Mutating a minibinder against a Geminicoccus DUF1441 protein

The surface that this minibinder covered on its target, a DUF1441 family protein from Geminicoccus, was built from helices and a neighboring loop. Much of it was nonpolar, lined with valine, isoleucine, leucine, methionine and tryptophan, with polar and charged side chains alongside.

Target sequence: MSRTSWSINALATEFQLDRRTVGKRLEGVVPVDLGPDGSPRWSMVDAAPALLNPREPRSAPTRPPPEGAEILTKIPNDVQAGFVIALLDLMTNGKPYIGGALMASGLSLEQAKRGAAHVHVALMSFADRAARNLGIPPWVQQEEPSWIPVDKIQEPDWKGLAAFAKQERAKAAPKVA

Starting binder, 63 residues: MMSREERIEELRDFLREVEGFDGSIRELIRSYIESLLSYEDDEELREGLKFLSFVIKFFKRRS

Here is the predicted structure of the unmutated complex.
């Protein structure tokens, strides 16, 4: 039976990180539940990207954003339309390429189909964030979409994903001469 | 969970709405709707329907 919410201690154990590191990386990640002691708990869907790839930059500067920030939000309409068209093409035709790459990496057809669906959802989440940075209205405008029940979101194989990411980091480690 | 019949009806409504768009955009959106009919994963379908709704609204504002 899969766990639906994770404490800092459970996440630290699962990702082989110390508790302080987990707490730091989860800053700004919204908890989905509270434990019996009132401590926050997270879904793995929300926690894993922050724990596996801690790319969040430091907090915004203490001064207001420069005029460049306003320029970035005023992307021309044709550029916005081109971005949406490219996403539409990716969402329509991209999944077979993702599945094929997964099979070339050694996954079975069944595994590749499941993985392609998960990657596809993750890309939609990334594209939504990227669209907001371009000044395109996001397609997730409500604080929580009422028509997507959280309890019906399919959980990925997080242990497998964490092991794969750890293995990929080991491949990228510098060689000792 | 959306039933198959509910899914088909919602997508049929989108297909009617899409007929009002420019030919190139209409064909791209129609192709995407057809791909949604083949989705087996519930989360993928839900996120795909949100994206479809956005695309339709986005191009309506521009026409």
């Amino acid at each position: 039976m899969s766990r639906t919410s994770w404490s800092i201690n459970a996440l630290a154990t699962e990702f082989q990180l110390d508790r302080r590191t987990v707490g730091k990386r989860l800053e700004g990640v919204v908890p989905v539940d509270l434990g019996p002691d009132g401590s926050p708990r997270w879904s793995m869907v929300d926690a894993a990207p922050a724990l596996l790839n801690p790319r969040e930059p430091r907090s915004a500067p203490t001064r207001p954003p420069p005029e460049g920030a306003e320029i970035l939000t005023k992307i021309p309409n044709d550029v916005q339309a081109g971005f949406v068209i490219a996403l539409l093409d990716l969402m329509t035709n991209g999944k077979p390429y993702i599945g094929g790459a997964l099979m070339a990496s050694g996954l079975s057809l069944e595994q590749a189909k499941r993985g392609a669906a998960h990657v596809h959802v993750a890309l939609m989440s990334f594209a939504d964030r990227a669209a907001r940075n371009l000044g395109i209205p996001p397609w997730v405008q409500q604080e929580e979409p009422s028509w997507i029940p959280v309890d019906k979101i399919q959980e990925p194989d997080w242990k497998g994903l964490a092991a794969f990411a750890k293995q990929e980091r080991a491949k990228a480690a510098p060689k000792v001469a | 969970m959306m039933s198959r019949e509910e899914r088909i009806e919602e997508l049929r409504d989108f297909l009617r709405e899409v007929e009002g768009f420019d030919g190139s955009i209409r064909e791209l959106i129609r192709s995407y709707i057809e791909s949604l009919l083949s989705y087996e994963d519930d989360e993928e379908l839900r996120e795909g329907l949100k994206f479809l709704s956005f695309v339709i609204k986005f191009f309506k504002r521009r026409s």

All structures here were modeled, and every outcome was a prediction drawn from the modeled interface, not a measurement. Each mutant was built on the best design so far, called the parent, and compared with it. The starting binder, which met the target through its second and third helices and the loop between them, was the first parent.

The first mutant combined Ile25Trp in the second helix with Phe59Tyr in the third. Ile25 had rested on the target's Ile85, and Phe59 on its Val84 and Ile85. Predicted affinity decreased. The mutant could not be placed reliably on the target, so its contacts were unknown. Both mutations added bulk around the same isoleucine, and one added a polar hydroxyl, which may have been more than this nonpolar spot could accommodate.

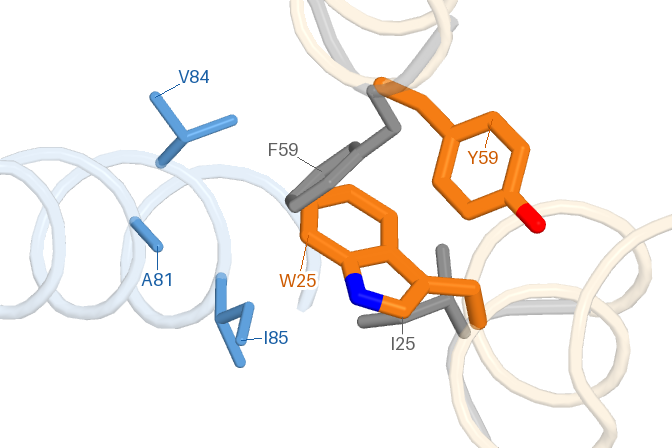
Ile25Trp and Phe59Tyr are overlaid on the parent's pose near target Ala81, Val84 and Ile85, with old side chains gray, new ones orange and target residues blue. Dashes in these pictures mark polar contacts in a single prediction; the description keeps to bonds found in a majority of the models.

Phe51Leu and Phe58Tyr altered two rings on the third helix. Phe51 had sat among the target's Leu87, Leu88, Met91 and Trp139, while Phe58 had covered its Gln80, Ala81, Val84 and Ile136. The pair lowered predicted affinity and gave no dependable model of the complex. Leucine may have left space unfilled, or the tyrosine hydroxyl may have lost its water without finding a hydrogen-bond partner.

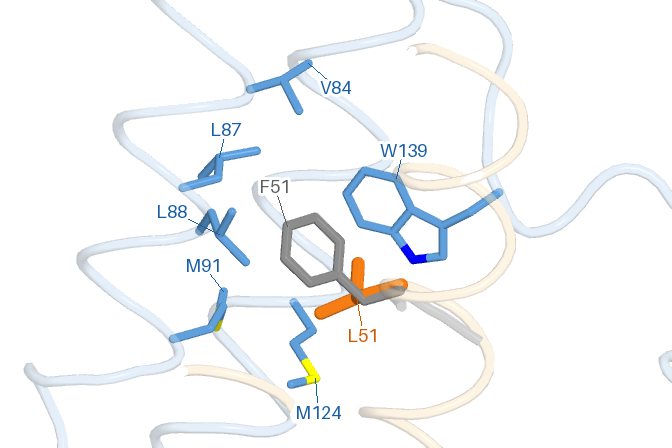
Phe51Leu is overlaid on the parent's pose among target Leu87, Leu88, Met91 and Trp139.

Next came Tyr32Lys in the second helix and Asp41Ser in the loop after it. The tyrosine had lain across the target's Leu88, Met91 and Thr92, and the aspartate had touched its Ala117. Predicted affinity fell, and the binder's position became uncertain. A flexible, charged lysine is usually a poor substitute for a ring on nonpolar side chains, although the loop mutation could also have contributed.

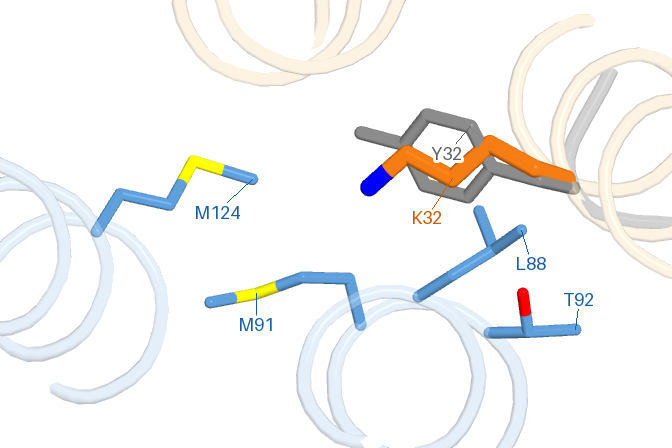
Tyr32Lys is shown on the parent's pose beside target Leu88, Met91 and Thr92.

Met1Ser was paired with Phe54Met. Met1, at the binder's tip, had made no lasting contact, whereas Phe54 in the third helix had leaned on the target's Val84, Ile136 and Trp139. The result was a decrease in predicted affinity, with no trustworthy bound structure. Losing the ring without gaining contact elsewhere was a plausible cause, but the two mutations were not tested apart.

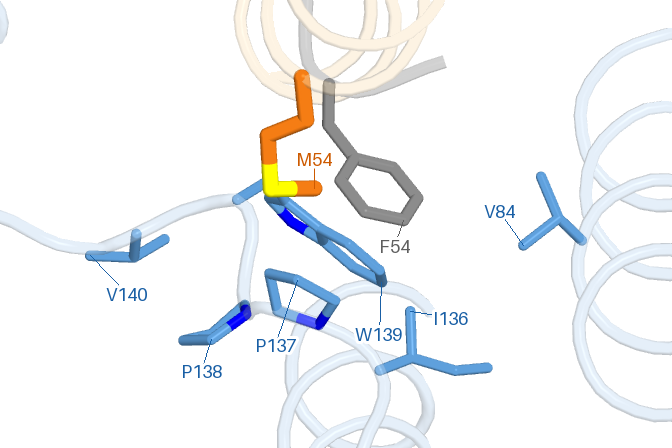
Phe54Met is overlaid on the parent's pose near target Val84, Ile136, Pro137 and Trp139.

Asp41Lys reversed the charge of the loop residue beside target Ala117, and Phe58Ile replaced the ring over target Gln80, Ala81, Val84 and Ile136. Together they decreased predicted affinity, and no clear placement emerged. Isoleucine is shorter than phenylalanine and branches near the backbone, so it may have covered that patch poorly. The loop may also have depended on its aspartate.

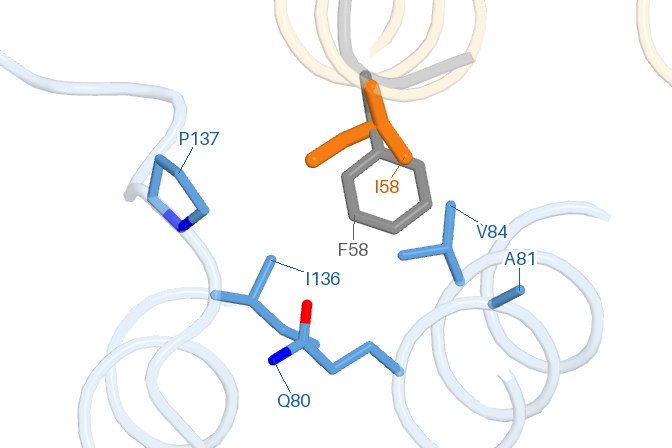
Phe58Ile is shown on the parent's pose with target Gln80, Ala81, Val84 and Ile136.

Another mutant joined Glu44Tyr to Phe54Met, both in the third helix. Glu44 had formed a salt bridge with the target's Lys95 and a hydrogen bond to its His120, while touching its Ala117 and Val121. Phe54 had met target Val84, Ile136 and Trp139. Predicted affinity dropped. The model was too uncertain to show new contacts, but a neutral tyrosine could not have kept the salt bridge, which offered one explanation.

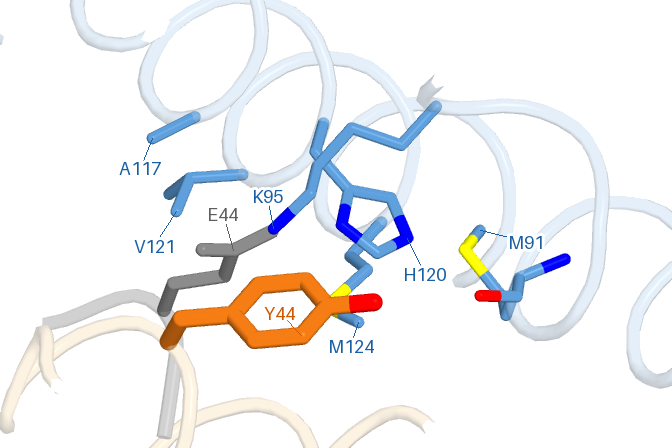
Glu44Tyr is overlaid on the parent's pose near target Lys95, Ala117, His120 and Val121.

Leu28Met changed a second-helix residue that had rested on target Leu88, and Lys50Trp a third-helix residue that had only grazed target Trp139. This mutant had lower predicted affinity than the parent and no well-defined bound position. Methionine's flexibility or tryptophan's bulk might have been responsible, but the contacts did not settle the matter.

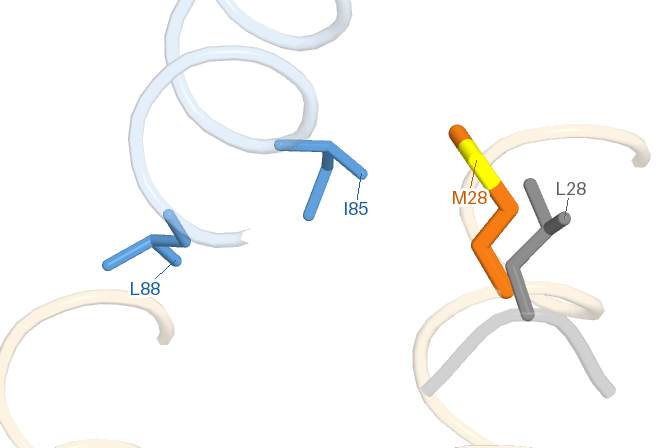
Leu28Met is shown beside target Ile85 and Leu88.

Glu47Tyr was then combined with Phe54Met, two turns farther along the third helix. Glu47 had touched only the target's Val121, while Phe54 had lain against its Val84, Ile136 and Trp139. Predicted affinity increased greatly, and this mutant became the parent, carrying both mutations forward.

Tyr47 kept the contact with target Val121, reached target Met124, Val140 and Pro145, and hydrogen-bonded to the backbone of target Glu143. Met54 settled against the target loop at Ile136, Pro137 and Trp139. Nearby, binder Lys50 gained contact with target Trp139 and binder Val55 with target Val84, while binder Phe51 traded target Met91 for Met124. Binder Leu28 left target Leu88, and binder Tyr39 lost its packing against target His120. The tyrosine probably helped by spanning a target helix and loop with a ring suited to their nonpolar side chains. That Phe54Met had accompanied decreases before supported this reading, but Glu47Tyr was never tried alone, so the gain belonged to the pair.

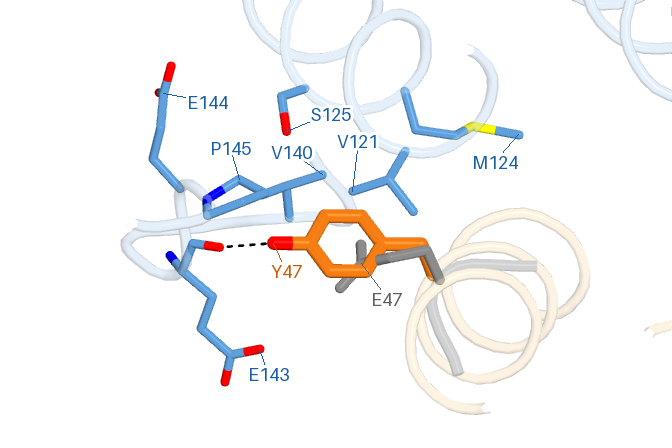
Glu47Tyr is shown among target Val121, Met124, Val140, Glu143 and Pro145.

On the new parent, Glu44Arg and Arg62Lys changed opposite ends of the third helix. Glu44 had still been paired with the target's Lys95 and His120, and Arg62 had formed a salt bridge with its Asp78. Predicted affinity fell sharply, leaving no reliable complex. Lysine preserved the charge at position 62, whereas arginine reversed it at 44, making repulsion from target Lys95 the likelier cause.

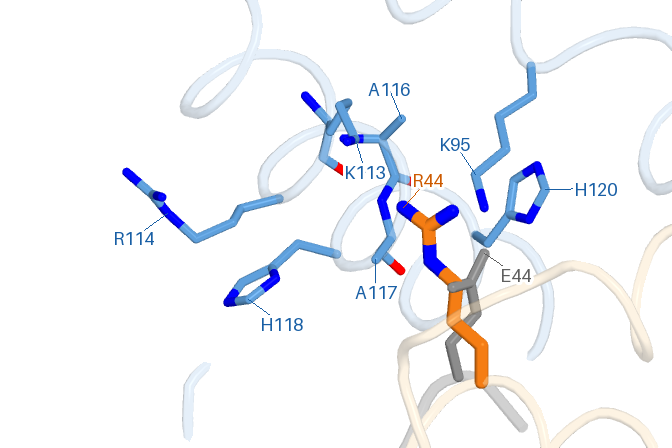
Glu44Arg is overlaid on the parent's pose near target Lys95, Lys113, Ala117 and His120.

Tyr32Phe removed a hydroxyl from the ring lying on target Leu88, Met91 and Thr92. Its companion, Glu43Gln, neutralized a third-helix residue that had touched target Val121 and hydrogen-bonded to target Trp147. A decrease in predicted affinity followed. Phe32 held on to the leucine and methionine but lost the threonine. Gln43 kept its hydrogen bond and exchanged target Val121 for Pro145, and binder Tyr39 lost a hydrogen bond to target His120. The hydroxyl may have helped the ring reach the polar threonine, though either mutation could have carried the cost.

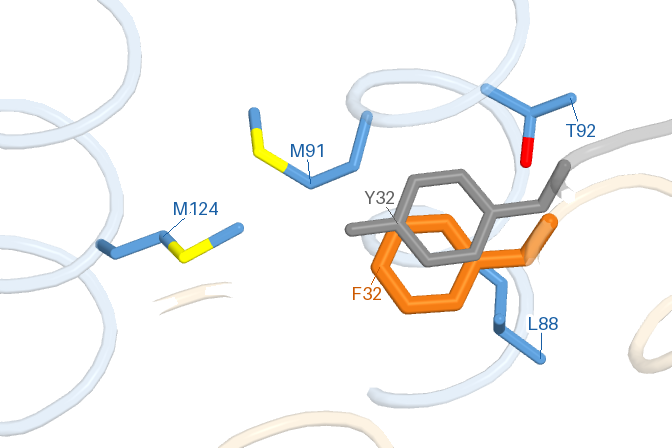
Tyr32Phe is shown against target Leu88, Met91 and Thr92.

Phe58Gly and Phe59His replaced adjacent third-helix rings that between them had covered the target's Gln80, Ala81, Val84 and Ile85. Predicted affinity decreased steeply, and the binder could not be positioned with confidence. Glycine has no side chain and tends to destabilize helices, while histidine is more polar than phenylalanine, so the pair probably stripped away much of the nonpolar contact at this end.

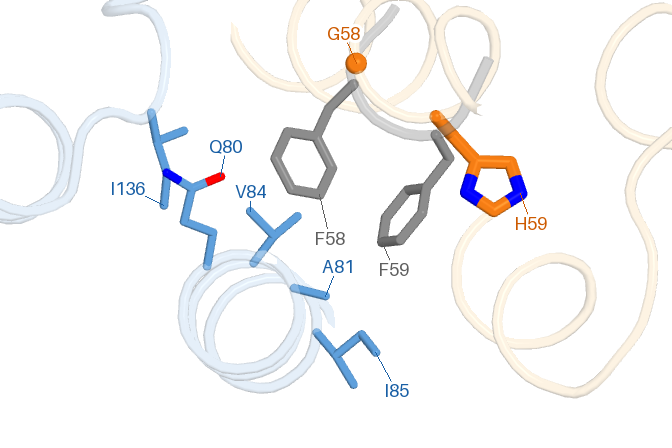
Phe58Gly and Phe59His are overlaid on the parent's pose near target Gln80, Ala81, Val84 and Ile85.

Leu28Tyr and Val55Leu enlarged a residue on each of the contacting helices. In this parent, Leu28 had touched the target's Ile85, and Val55 its Val84 and Leu88. The loss of predicted affinity was large. No dependable structure showed why, but crowding was a reasonable guess, since even one extra carbon can hold closely fitted helices apart.

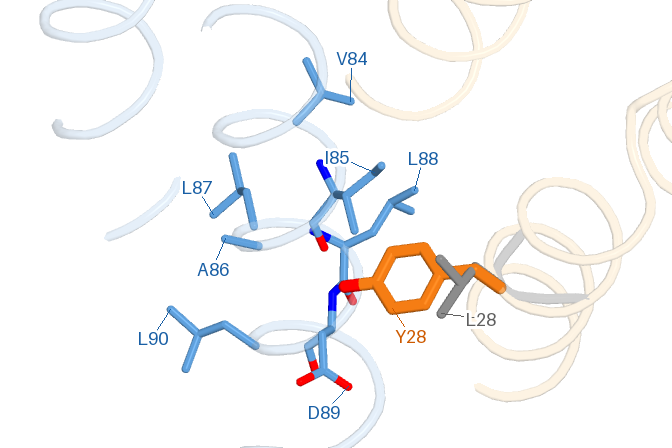
Leu28Tyr is shown on the parent's pose beside target Val84, Ile85, Leu88 and Asp89.

Ser31Asn came with Val55Met. Ser31, in the second helix, had just brushed target Thr92, while Val55 had sat against target Val84 and Leu88. Here too predicted affinity dropped far below the parent's, and the bound arrangement was unresolved. Both longer replacements for Val55 had now accompanied large decreases, suggesting limited room there, although each had come with a second mutation.

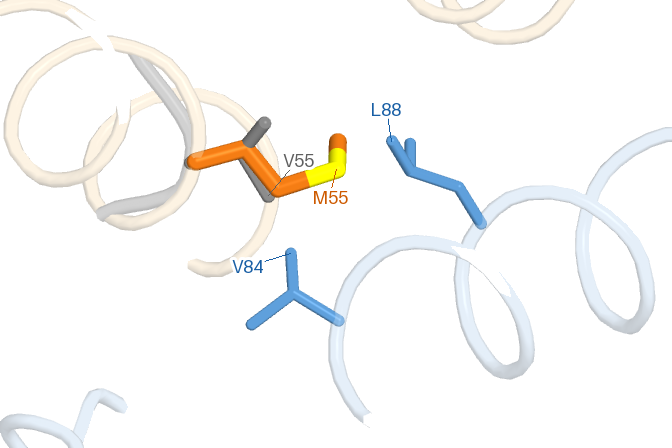
Val55Met is overlaid on the parent's pose beside target Val84 and Leu88.

Glu44Ile and Lys50Tyr each removed a charge from the third helix. Glu44 had engaged the target's Lys95, Ala117 and His120, and Lys50 had lain along its Trp139 while forming a salt bridge with its Glu143. These mutations greatly decreased predicted affinity, and the new contacts could not be read. Neither replacement could form a salt bridge. Every mutant lacking Glu44 had fared worse, consistent with a preference for an acid beside target Lys95.

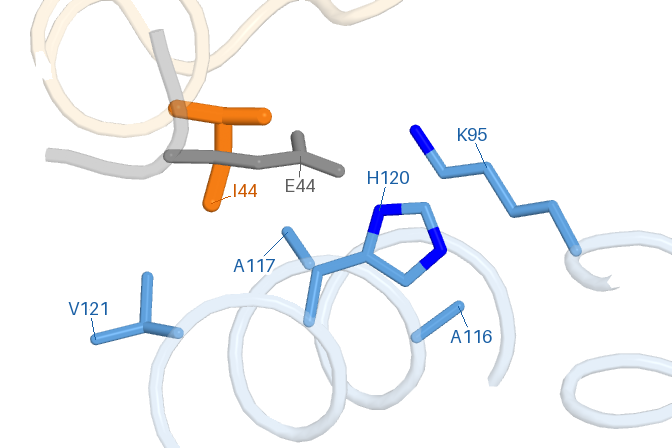
Glu44Ile is shown on the parent's pose with target Lys95, Ala117, His120 and Val121.

Lys50Gln was tried with Arg61Ala. Lys50 had contacted target Trp139 and Glu143, whereas Arg61, near the end of the third helix, had scarcely reached target Pro137. Predicted affinity increased, and both mutations passed into a new parent.

Gln50 lay against the target's Trp139 and Gln141 and hydrogen-bonded to its Gln142, while Ala61 made no stable contact. Binder Arg46 and Tyr47 also gained contact with target Gln142, giving up their respective salt bridge and backbone hydrogen bond to target Glu143, and Tyr47 left target Pro145. Glutamine's neutral amide can both donate and accept hydrogen bonds, which may have suited this polar stretch of loop. An indirect contribution from Arg61Ala could not be excluded.

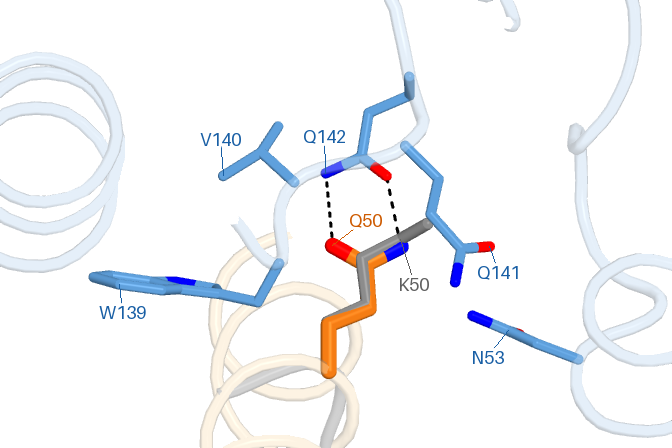
Lys50Gln is shown near target Trp139, Gln141 and Gln142, with the old binder overlaid on the new pose.

Arg16Ile in the first helix and Lys60Leu in the third exchanged positive charges for nonpolar side chains. Neither original residue had been in regular contact with the target. Predicted affinity decreased by a wide margin. The new residues made no regular contact either, yet the binder shifted on the target. Direct contacts did not explain the loss, though a change in the binder's overall charge or folding might have played a part.

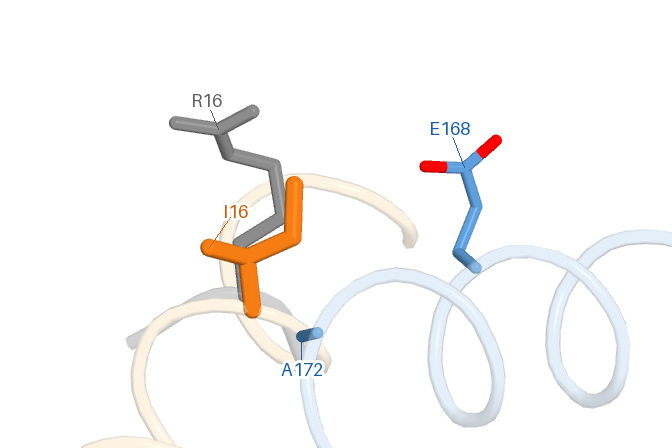
Arg16Ile is shown with target Glu168 and Ala172, with the old binder overlaid on the new pose.

Gly20Ala changed a first-helix residue with no consistent target contact, and Ser31Arg replaced the serine that had skimmed target Thr92. Predicted affinity was essentially unchanged, and the parent was retained. Ala20 stayed out of the interface and Arg31 only skimmed the same threonine, so its long side chain probably extended into solvent.

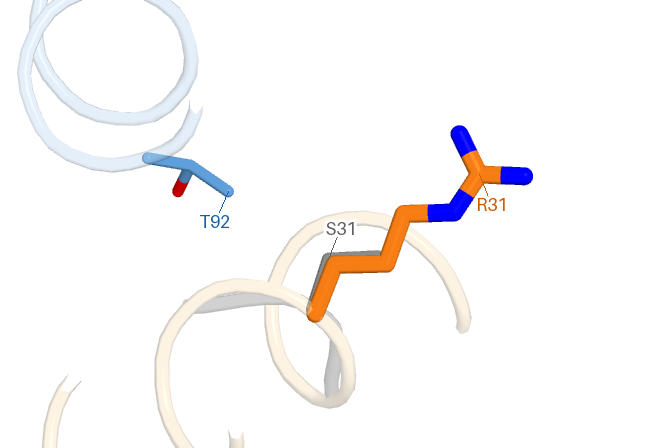
Ser31Arg is shown beside target Thr92.

The best design overall therefore carried Glu47Tyr, Lys50Gln, Phe54Met and Arg61Ala, all in the third helix. Its predicted affinity was far higher than that of the starting binder, and its interface was modeled with confidence.

Final binder: MMSREERIEELRDFLREVEGFDGSIRELIRSYIESLLSYEDDEELRYGLQFLSMVIKFFKARS

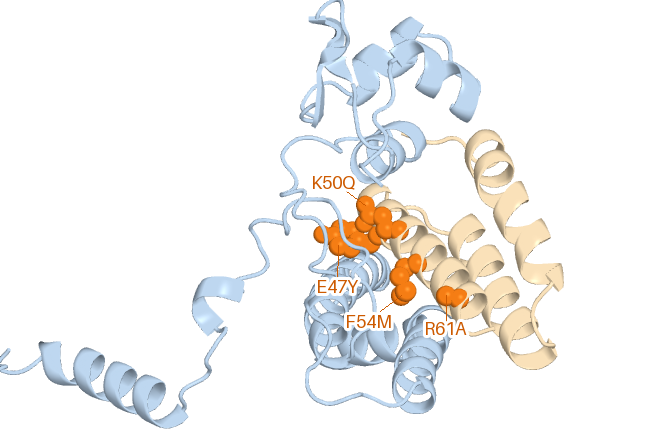
The final complex is shown with the target pale blue, the binder pale orange and the side chains from Glu47Tyr, Lys50Gln, Phe54Met and Arg61Ala as orange spheres.

Taken together, the predictions favored a binder that covered the target's nonpolar helix surface, around Val84, Ile85 and Leu88, with closely fitted side chains. On the binder, that meant phenylalanines at 51, 58 and 59, tyrosine at 32, aliphatic residues at 25 and 28, and a compact valine at 55. They also favored an acid at binder position 44, facing target Lys95 and His120. The gains came along the target loop from Ile136 to Pro145, where the preferred binder offered a tyrosine at 47 bridging helix and loop, a methionine at 54 in company with that tyrosine, and a neutral amide at 50.

Because mutations came in pairs, the lessons for single positions remained inferences. With that caution, the predictions argued against shrinking the binder's rings at 32, 51, 58 and 59 or making them more polar, adding bulk at 25, 28 or 55, removing or reversing the charge at 44, and replacing the outlying charges at 16 and 60 with nonpolar side chains.